# Fitting a nanobody to a helix-turn-helix regulator

How do you grip a surface that is partly greasy and partly charged? Our site, on a helix-turn-helix transcriptional regulator from Pseudonocardia, mixes leucines and glycines with acidic and basic residues. A binder has to cover the nonpolar parts without stranding a charge away from water.

Target: MGRPDGVAHDGCPIARTSALLRDSWTVLVVRDLGDGLHRFDDLVAHLGISRTVLAGRLAELVAVGAVERVDYREPGSRRRQEYHLTAAGEELGPVLAAMGTWGRRHLPRALPRTGRARRLPSAPRTG

Starting nanobody: QVQLQESGGGLVQPGGSLRLSCAASGTPFGPFRMGWYRQAPGKERELVASISRRGSTKYAESVEGRFTISRDNVKNTLYLQMNSLKPEDTAMYYCRDLWTGSWGQGTQVTVSS

The two are predicted to dock like this:
């Protein structure tokens, strides 16, 4: 059984997951796959991502088992490929949802600068 | 956090129809697929149908052609139209938001033979 080399904290699952998700394109690709975009060209068009970058992100997701590629061969010259989240890939949904919840609560839109320091709006305390 | 409430279950004769609904409260459905699952007594919970926000559907082989999943993204409501019901469709039916991993409490469907 092979495993990624170079992980300083082999027993740290957060570090391994962070390595997969460190690129925002990867996060957006997973989101759009979950949303029902399965063809390469549809992902390119929707994300505005370069084809080279998308291919790399999909290859990484396939390599870790989060995405599967389904190739179709038709009698003509048309090639058809679809990418689908695996059961493991779908489990990234709650991870991304938690990231979104935290970001919505703590990382509001950029505030207009009013001086030298940047400030975030204070949320009302609930308890 | 999404809270899911199923409705529309009940007792029906073979060959009959039911329409299940699942409404989200609190927050809208997430960007991932929504799904209907079912669990018959003594069996594992299984996927019945799922639908993405953009309308891409998947069906279990046992229900294809008889069941139709749909969703209303404005009302954040998920539906399952069940036609030509069979005793084998008897189960507790659950709604699931695959973005959050949340489950509803379930609604019982009983098809009397």
């Amino acid at each position: 059984m092979g495993r990624p080399d170079g992980v300083a904290h082999d027993g740290c699952p957060i570090a391994r997951t962070s390595a997969l998700l460190r690129d925002s394109w990867t996060v957006l690709v997973v989101r759009d796959l979950g949303d029902g975009l399965h063809r390469f060209d549809d992902l390119v068009a929707h994300l505005g991502i370069s084809r080279t970058v998308l291919a790399g992100r999909l290859a990484e997701l396939v390599a870790v088992g989060a995405v599967e590629r389904v190739d179709y061969r038709e009698p003509g010259s048309r090639r058809r490929q679809e990418y689908h989240l695996t059961a493991a890939g779908e489990e990234l949904g709650p991870v991304l949802a938690a990231m979104g919840t935290w970001g919505r609560r703590h990382l509001p839109r950029a505030l207009p600068r009013t001086g030298r320091a940047r400030r975030l709006p204070s949320a009302p305390r609930t308890g | 956090q999404v809270q899911l409430q199923e409705s529309g279950g009940g007792l029906v004769q073979p060959g009959g129809s039911l329409r299940l609904s699942c409404a989200a409260s609190g927050t809208p459905f997430g960007p991932f697929r929504m799904g209907w699952y079912r669990q018959a007594p003594g069996k594992e919970r299984e996927l019945v149908a799922s639908i993405s926000r953009r309308g891409s559907t998947k069906y279990a082989e046992s229900v294809e052609g008889r069941f139709t999943i749909s969703r209303d993204n404005v009302k954040n409501t998920l539906y399952l139209q069940m036609n030509s019901l069979k005793p084998e469709d008897t189960a507790m039916y659950y709604c699931r938001d695959l973005w959050t991993g949340s489950w509803g409490q379930g609604t019982q469907v009983t098809v009397s033979s």

Every structure and binding outcome here is an in silico prediction, with nothing measured. Numbering runs sequentially along each chain and follows no antibody scheme. Mutations are always in the binder, and each step builds on the current lead, the best design so far.

## 1. F32M

F32, in CDR1, rests against the target's V30, R31, G34, L85 and G93. The F32M variant's affinity is estimated to be close to that of the starting design, which stays the lead. Methionine touches target D35 instead, while binder R33, S52 and W99 gain contacts that may offset the lost ring.

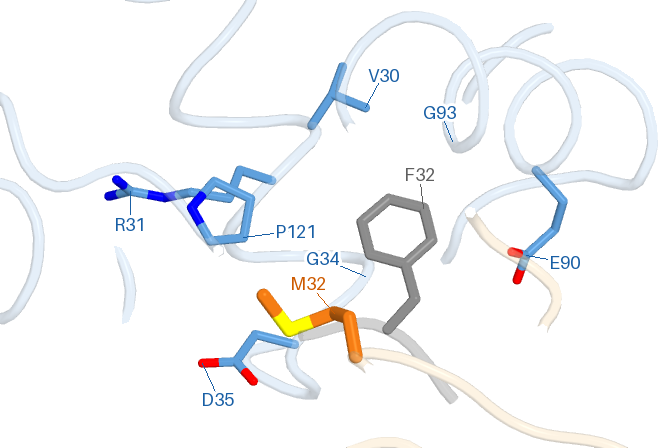
F32M near target V30, R31, G34, D35 and G93, with the old side chain gray, the new one orange and target residues blue. The close-ups each come from a single predicted structure, whose polar contacts are dashed; a bond that most other predictions lack is treated as absent in the text.

## 2. R33G and S52T

Binder R33 grazes target G34, H38 and E90, while S52, in CDR2, hydrogen-bonds to the backbone of target D35. Predicted recognition is far poorer in this variant, and no reliable pose emerges. Either a floppier CDR1 or crowding from threonine's extra methyl could be responsible.

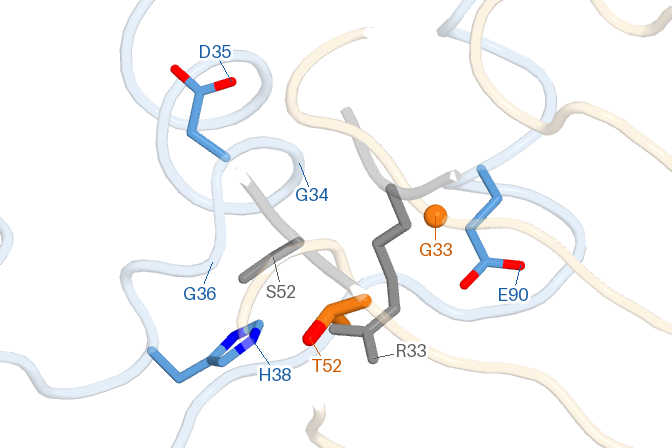
S52T and R33G with target G34, D35, G36, H38 and E90.

## 3. F32Y, R33P, S56G and G101K

Alongside F32 and R33, this step changes S56 and G101, which brush target H38 and P94 respectively. According to the prediction, the variant binds worse than the current lead. Its placement is uncertain. Proline may distort CDR1, but the mutations cannot be judged separately.

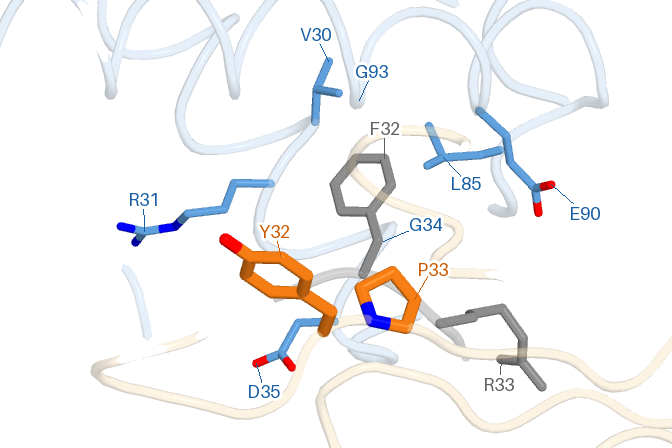
F32Y and R33P laid onto the earlier pose, near target V30, R31, G34, L85 and E90.

## 4. F32W, S52I, L98A and T100N

F32 and S52 still make their original contacts. In CDR3, L98 skims target E90, G93 and P94, and T100 skims P94. Computed for this set: tighter binding, making it the current lead.

W32 keeps phenylalanine's partners, adds target E90 and L92, and hydrogen-bonds to the backbone of target R31. The other new residues touch only lightly, and CDR2 loses its hydrogen bonds to target D35 and H46 and some packing. The broad indole ring with its NH donor is a plausible source of the gain, though this step does not isolate it.

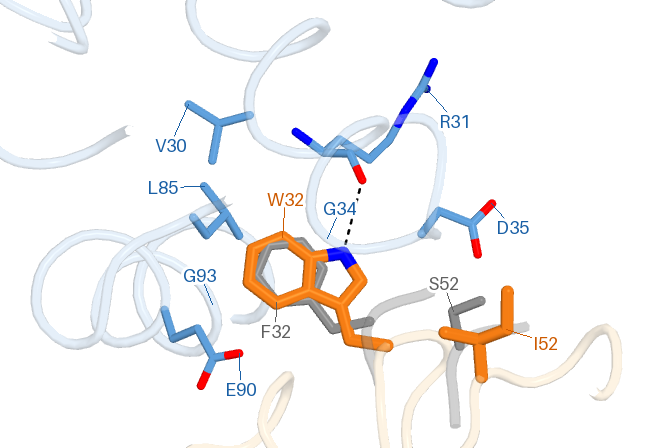
F32W and S52I with target V30, R31, G34, D35, L85, E90 and G93.

## 5. P31R and G55D

Binder P31 just reaches target D35, and G55 has no lasting contact. Compared with the current lead, the pair produces tighter predicted binding, so both are kept.

The binder's new R31 forms a salt bridge with D35 and lies against the target's own R31. The nearby acid probably helps offset the repulsion between the arginines. D55 makes no steady contact here, although binder W99 gains one with target G93.

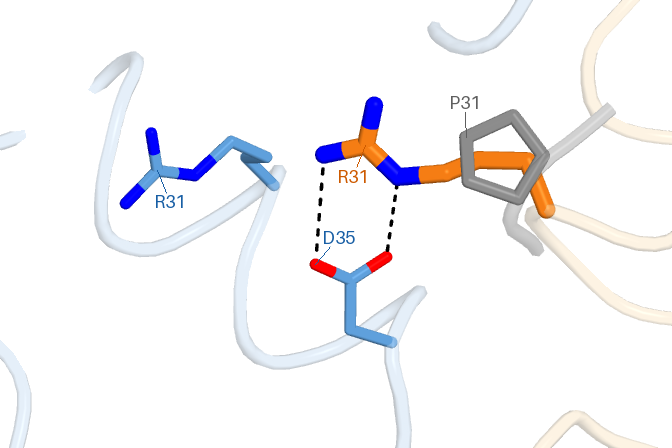
P31R beside target R31 and D35.

## 6. R33A

Binder R33 now forms a salt bridge with target E90. In silico, the R33A variant's affinity declines relative to the current lead. Alanine only brushes E90, and the two R31 side chains lose their packing. Binder A98 settles against E90, but a methyl apparently cannot replace a charge pair.

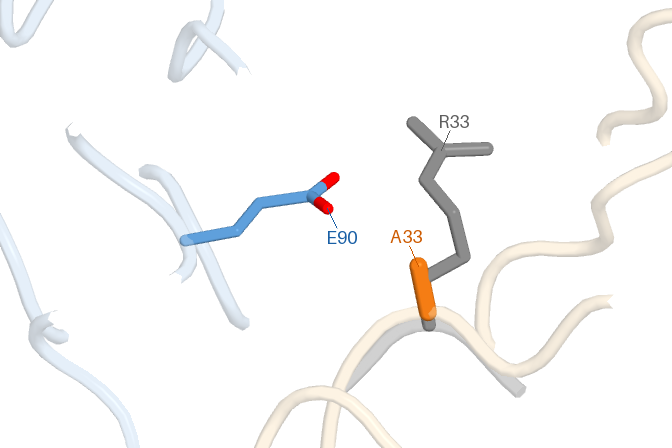
R33A beside target E90.

## 7. I52V, R54I, W99F and N100I

I52 and R54 lightly touch the target loop around G36. W99 lies on target G93, L96 and A97, and N100 grazes P94 and A97. The variant's affinity is estimated to be lower than the current lead's.

F99 and I100 keep the same partners, but V52 and I54 lose touch, and binder R53 loses its salt bridge to target D35. That suggests the cost lies in CDR2.

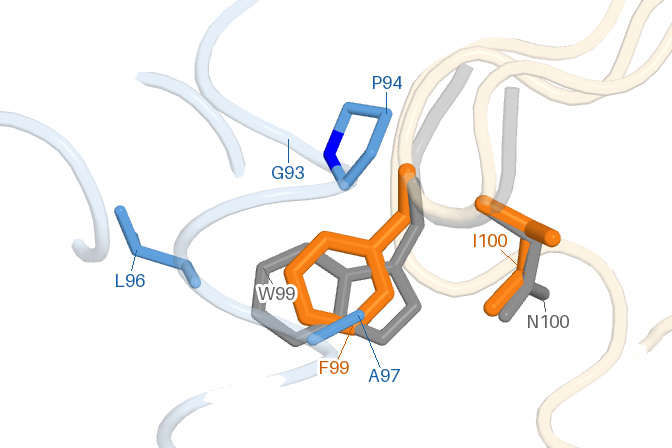
W99F and N100I with target G93, P94, L96 and A97.

## 8. T57I

T57, in CDR2, makes no steady contact with the target. In the T57I variant, predicted recognition is better, and it becomes the current lead. Isoleucine makes no steady contact either, and binder W99 loses its packing against target G93, so the contacts do not explain the gain.

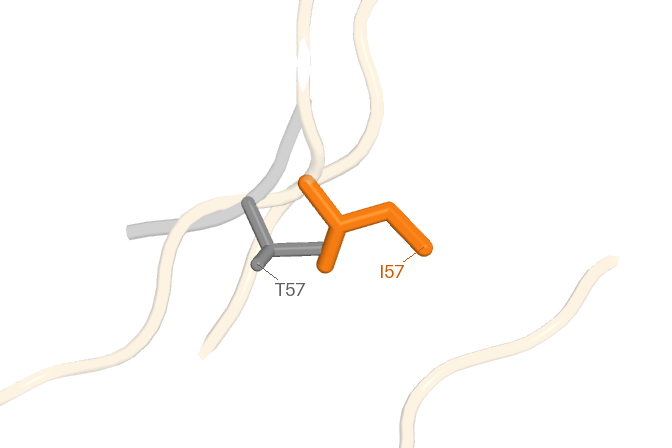
T57I, with no target residue close enough to draw.

## 9. F29L, W32F, R33N and D55R

F29 has no regular target partner, W32 spans the patch from target V30 to L96, R33 pairs with E90, and D55 now hydrogen-bonds to H38. According to the prediction, this variant binds far worse than the current lead. No dependable pose is found, perhaps because several polar anchors disappear together.

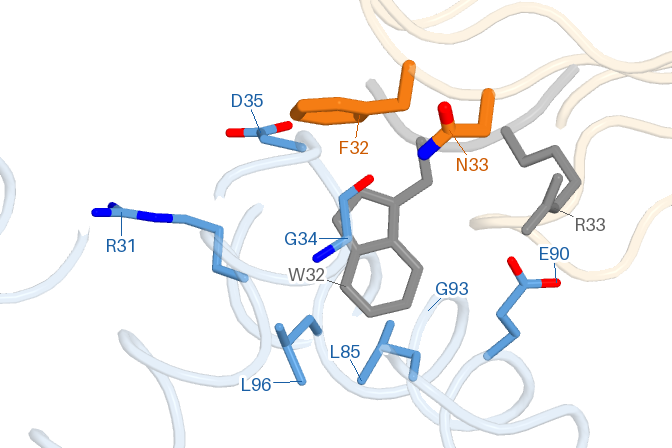
W32F and R33N laid onto the earlier pose, near target R31, G34, L85, E90 and L96.

## 10. W32H and A98M

W32 provides broad packing and its hydrogen bond, while A98 sits lightly by target E90, G93 and P94. Computed for the pair: much weaker binding, with no clear docking position. Histidine offers an NH but much less nonpolar surface, and methionine may add crowding.

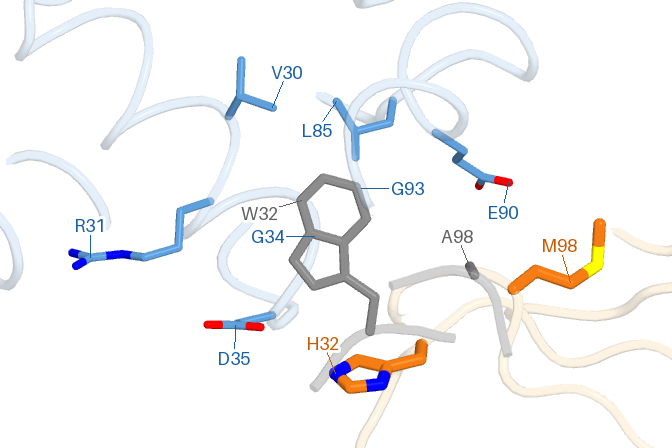
W32H and A98M with target V30, R31, G34, L85, E90 and G93.

## 11. R31W, W32K, R33K and W99F

Binder R31 and R33 pair with target D35 and E90, flanking W32, while W99 covers target L96 and A97. Against the current lead, these mutations produce far looser predicted binding. The pose is unresolved. Putting lysine's charge on a largely nonpolar patch is one likely cost among several.

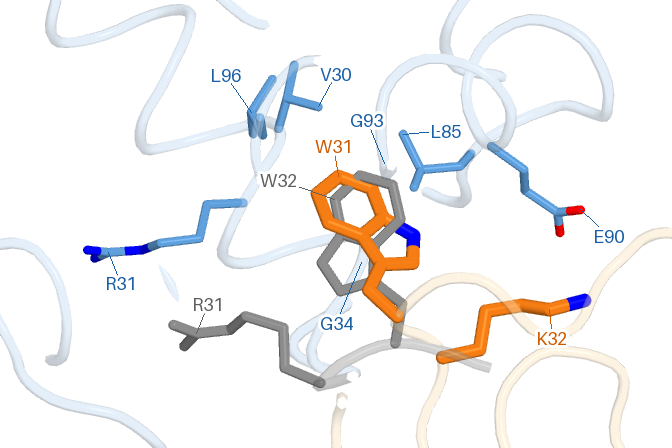
R31W and W32K with target V30, R31, G34, L85, E90 and L96.

## 12. W99T

W99 leans on the target helix at L96 and A97. In silico, the W99T variant's affinity falls far below the current lead's, and the complex cannot be placed reliably. Threonine is probably too small to cover a patch that phenylalanine still reaches in step 7.

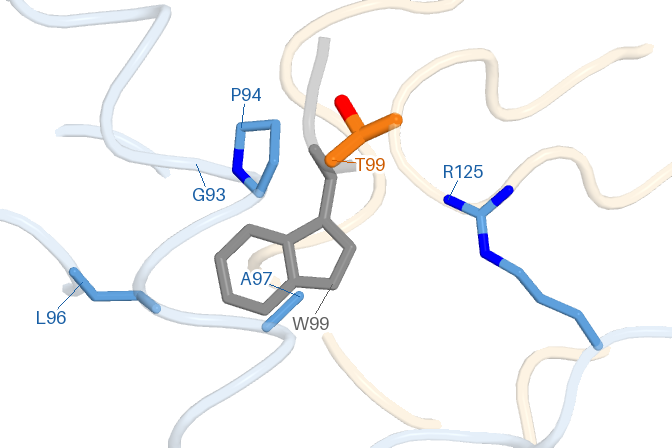
W99T with target G93, P94, L96, A97 and R125.

## 13. N100P

N100 makes only glancing contact with target P94 and A97. The N100P variant's affinity is estimated to be far lower than the current lead's, with no convincing pose. Since little contact is at stake, proline's rigid backbone may be bending CDR3 and displacing the neighboring W99.

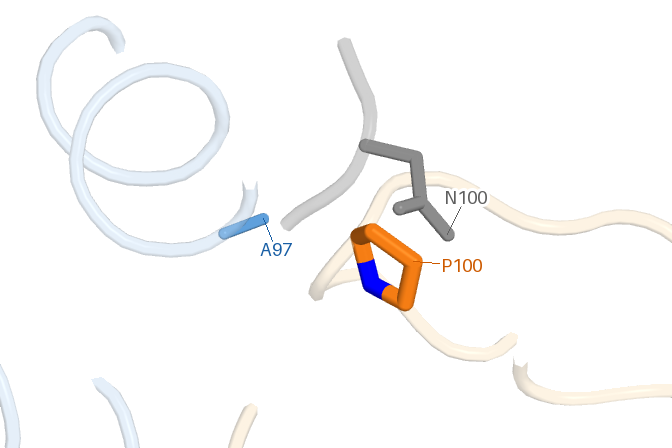
N100P beside target A97.

## 14. M34V

Binder M34, in CDR1, has no persistent target contact. Predicted recognition is better in the M34V variant, which takes over as the current lead. Valine also stays off the target. This position usually points into a nanobody's core and might influence the loop's shape, but the contacts offer no explanation.

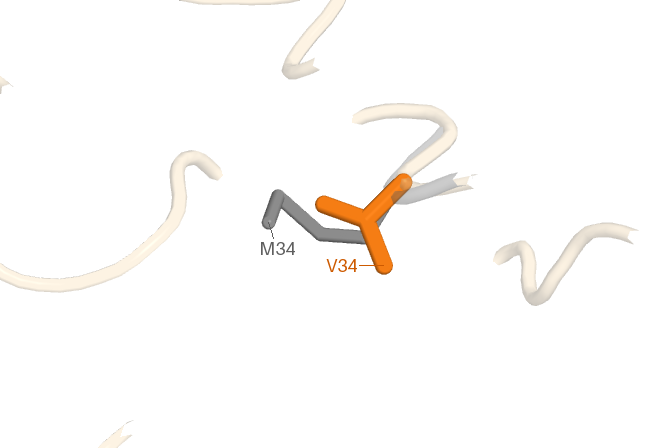
M34V, with no target residue near enough to show.

## 15. R54N

R54 now lies along target D35, G36 and L37, with a backbone-to-backbone hydrogen bond to D35. According to the prediction, R54N binds worse than the current lead. Asparagine makes no steady contact, and binder D55 loses its bond to target H38. Arginine's long side chain may hold CDR2 in place, which also fits isoleucine losing touch in step 7.

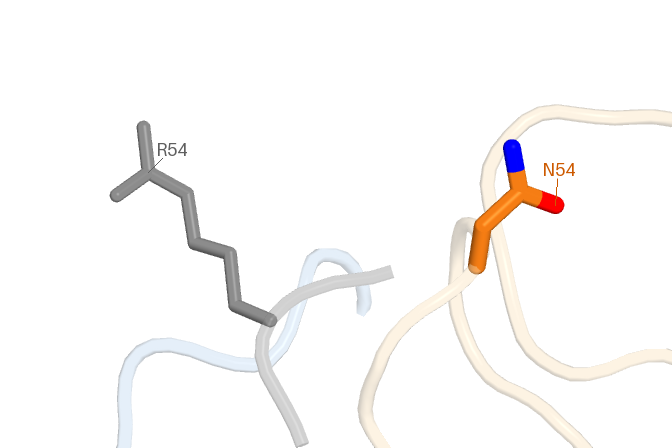
R54N with the old binder laid onto the new pose and no target residue close enough to draw.

## 16. W32F

W32 contacts target V30, R31, G34, D35, L85, E90, L92, G93 and L96, and bonds to R31's backbone. Computed for W32F: much weaker binding than the current lead.

Phenylalanine reaches only G34 and D35, the hydrogen bond is gone, and binder R31 loses its salt bridge. This single change isolates tryptophan's contribution in this design, which likely comes from both its size and its NH.

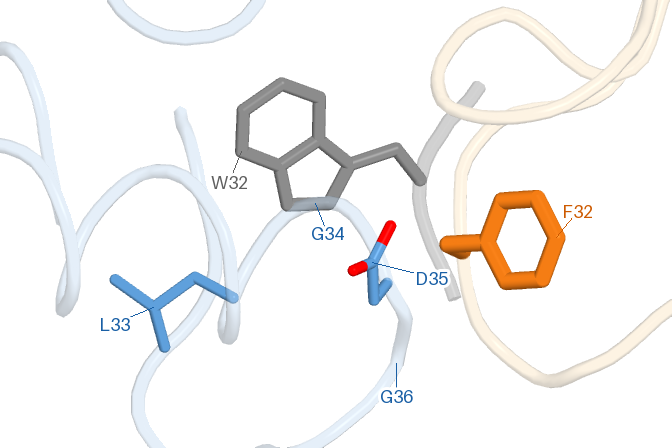
W32F with the old binder laid onto the new pose, near target L33, G34, D35 and G36.

## 17. W32Q and N100Q

W32 holds that same broad patch, and N100 brushes target P94. Compared with the current lead, the pair produces far looser predicted binding and no trustworthy pose. Glutamine can donate a hydrogen bond but lacks a wide nonpolar face, a likely problem at position 32, though N100Q may contribute.

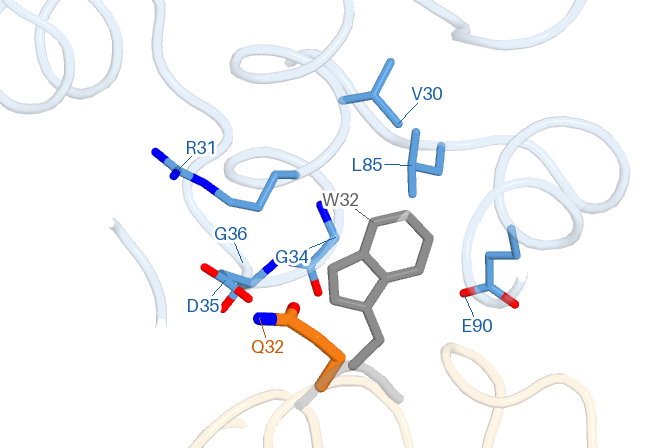
W32Q laid onto the earlier pose, near target V30, R31, G34, D35, L85 and E90.

## 18. R31Y, R54Y, R96Y and N100K

Binder R31 pairs with target D35, R54 lines the adjoining loop, R96 pairs with E90, and N100 grazes P94. In silico, this variant's affinity drops far below the current lead's. Its pose is undetermined. Tyrosine cannot form salt bridges, and the added lysine evidently does not compensate.

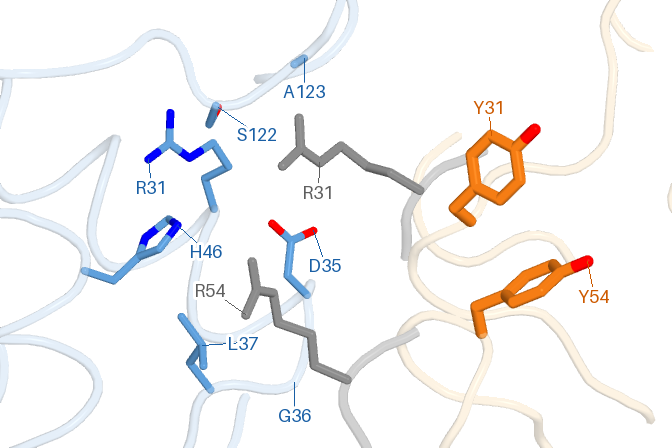
R31Y and R54Y laid onto the earlier pose, near target R31, D35, G36, L37 and H46.

## What this target wants

The best design comes from step 14 and carries P31R, F32W, M34V, S52I, G55D, T57I, L98A and T100N. It is predicted to bind far better than the start, with a confidently modelled interface.

Final nanobody: QVQLQESGGGLVQPGGSLRLSCAASGTPFGRWRVGWYRQAPGKERELVASIIRRDSIKYAESVEGRFTISRDNVKNTLYLQMNSLKPEDTAMYYCRDAWNGSWGQGTQVTVSS

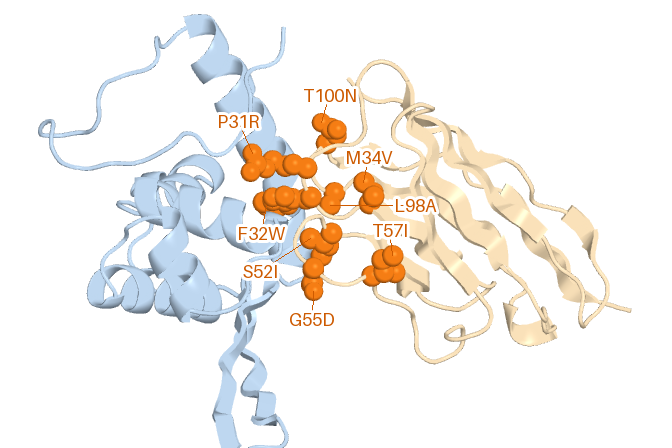
The final complex, with the target pale blue, the binder pale orange and the mutated side chains as orange spheres.

The predictions favor tryptophan at binder position 32, covering the patch around target V30, G34, L85 and G93 while bonding to the backbone of target R31. They also favor a large aromatic at 99, over target L96 and A97.

Around those rings, the modelled interface uses arginines: binder R31 and R53 for target D35, and R33 and R96 for target E90. Of these, only R33 is tested alone. Binder R54 lines the target's D35–L37 loop, with D55 bonding to H38. V34 and I57 improve predicted binding without steady target contact.

The predictions argue against shrinking W32 or W99, trading R33 or R54 for short neutral residues, and placing proline at position 100.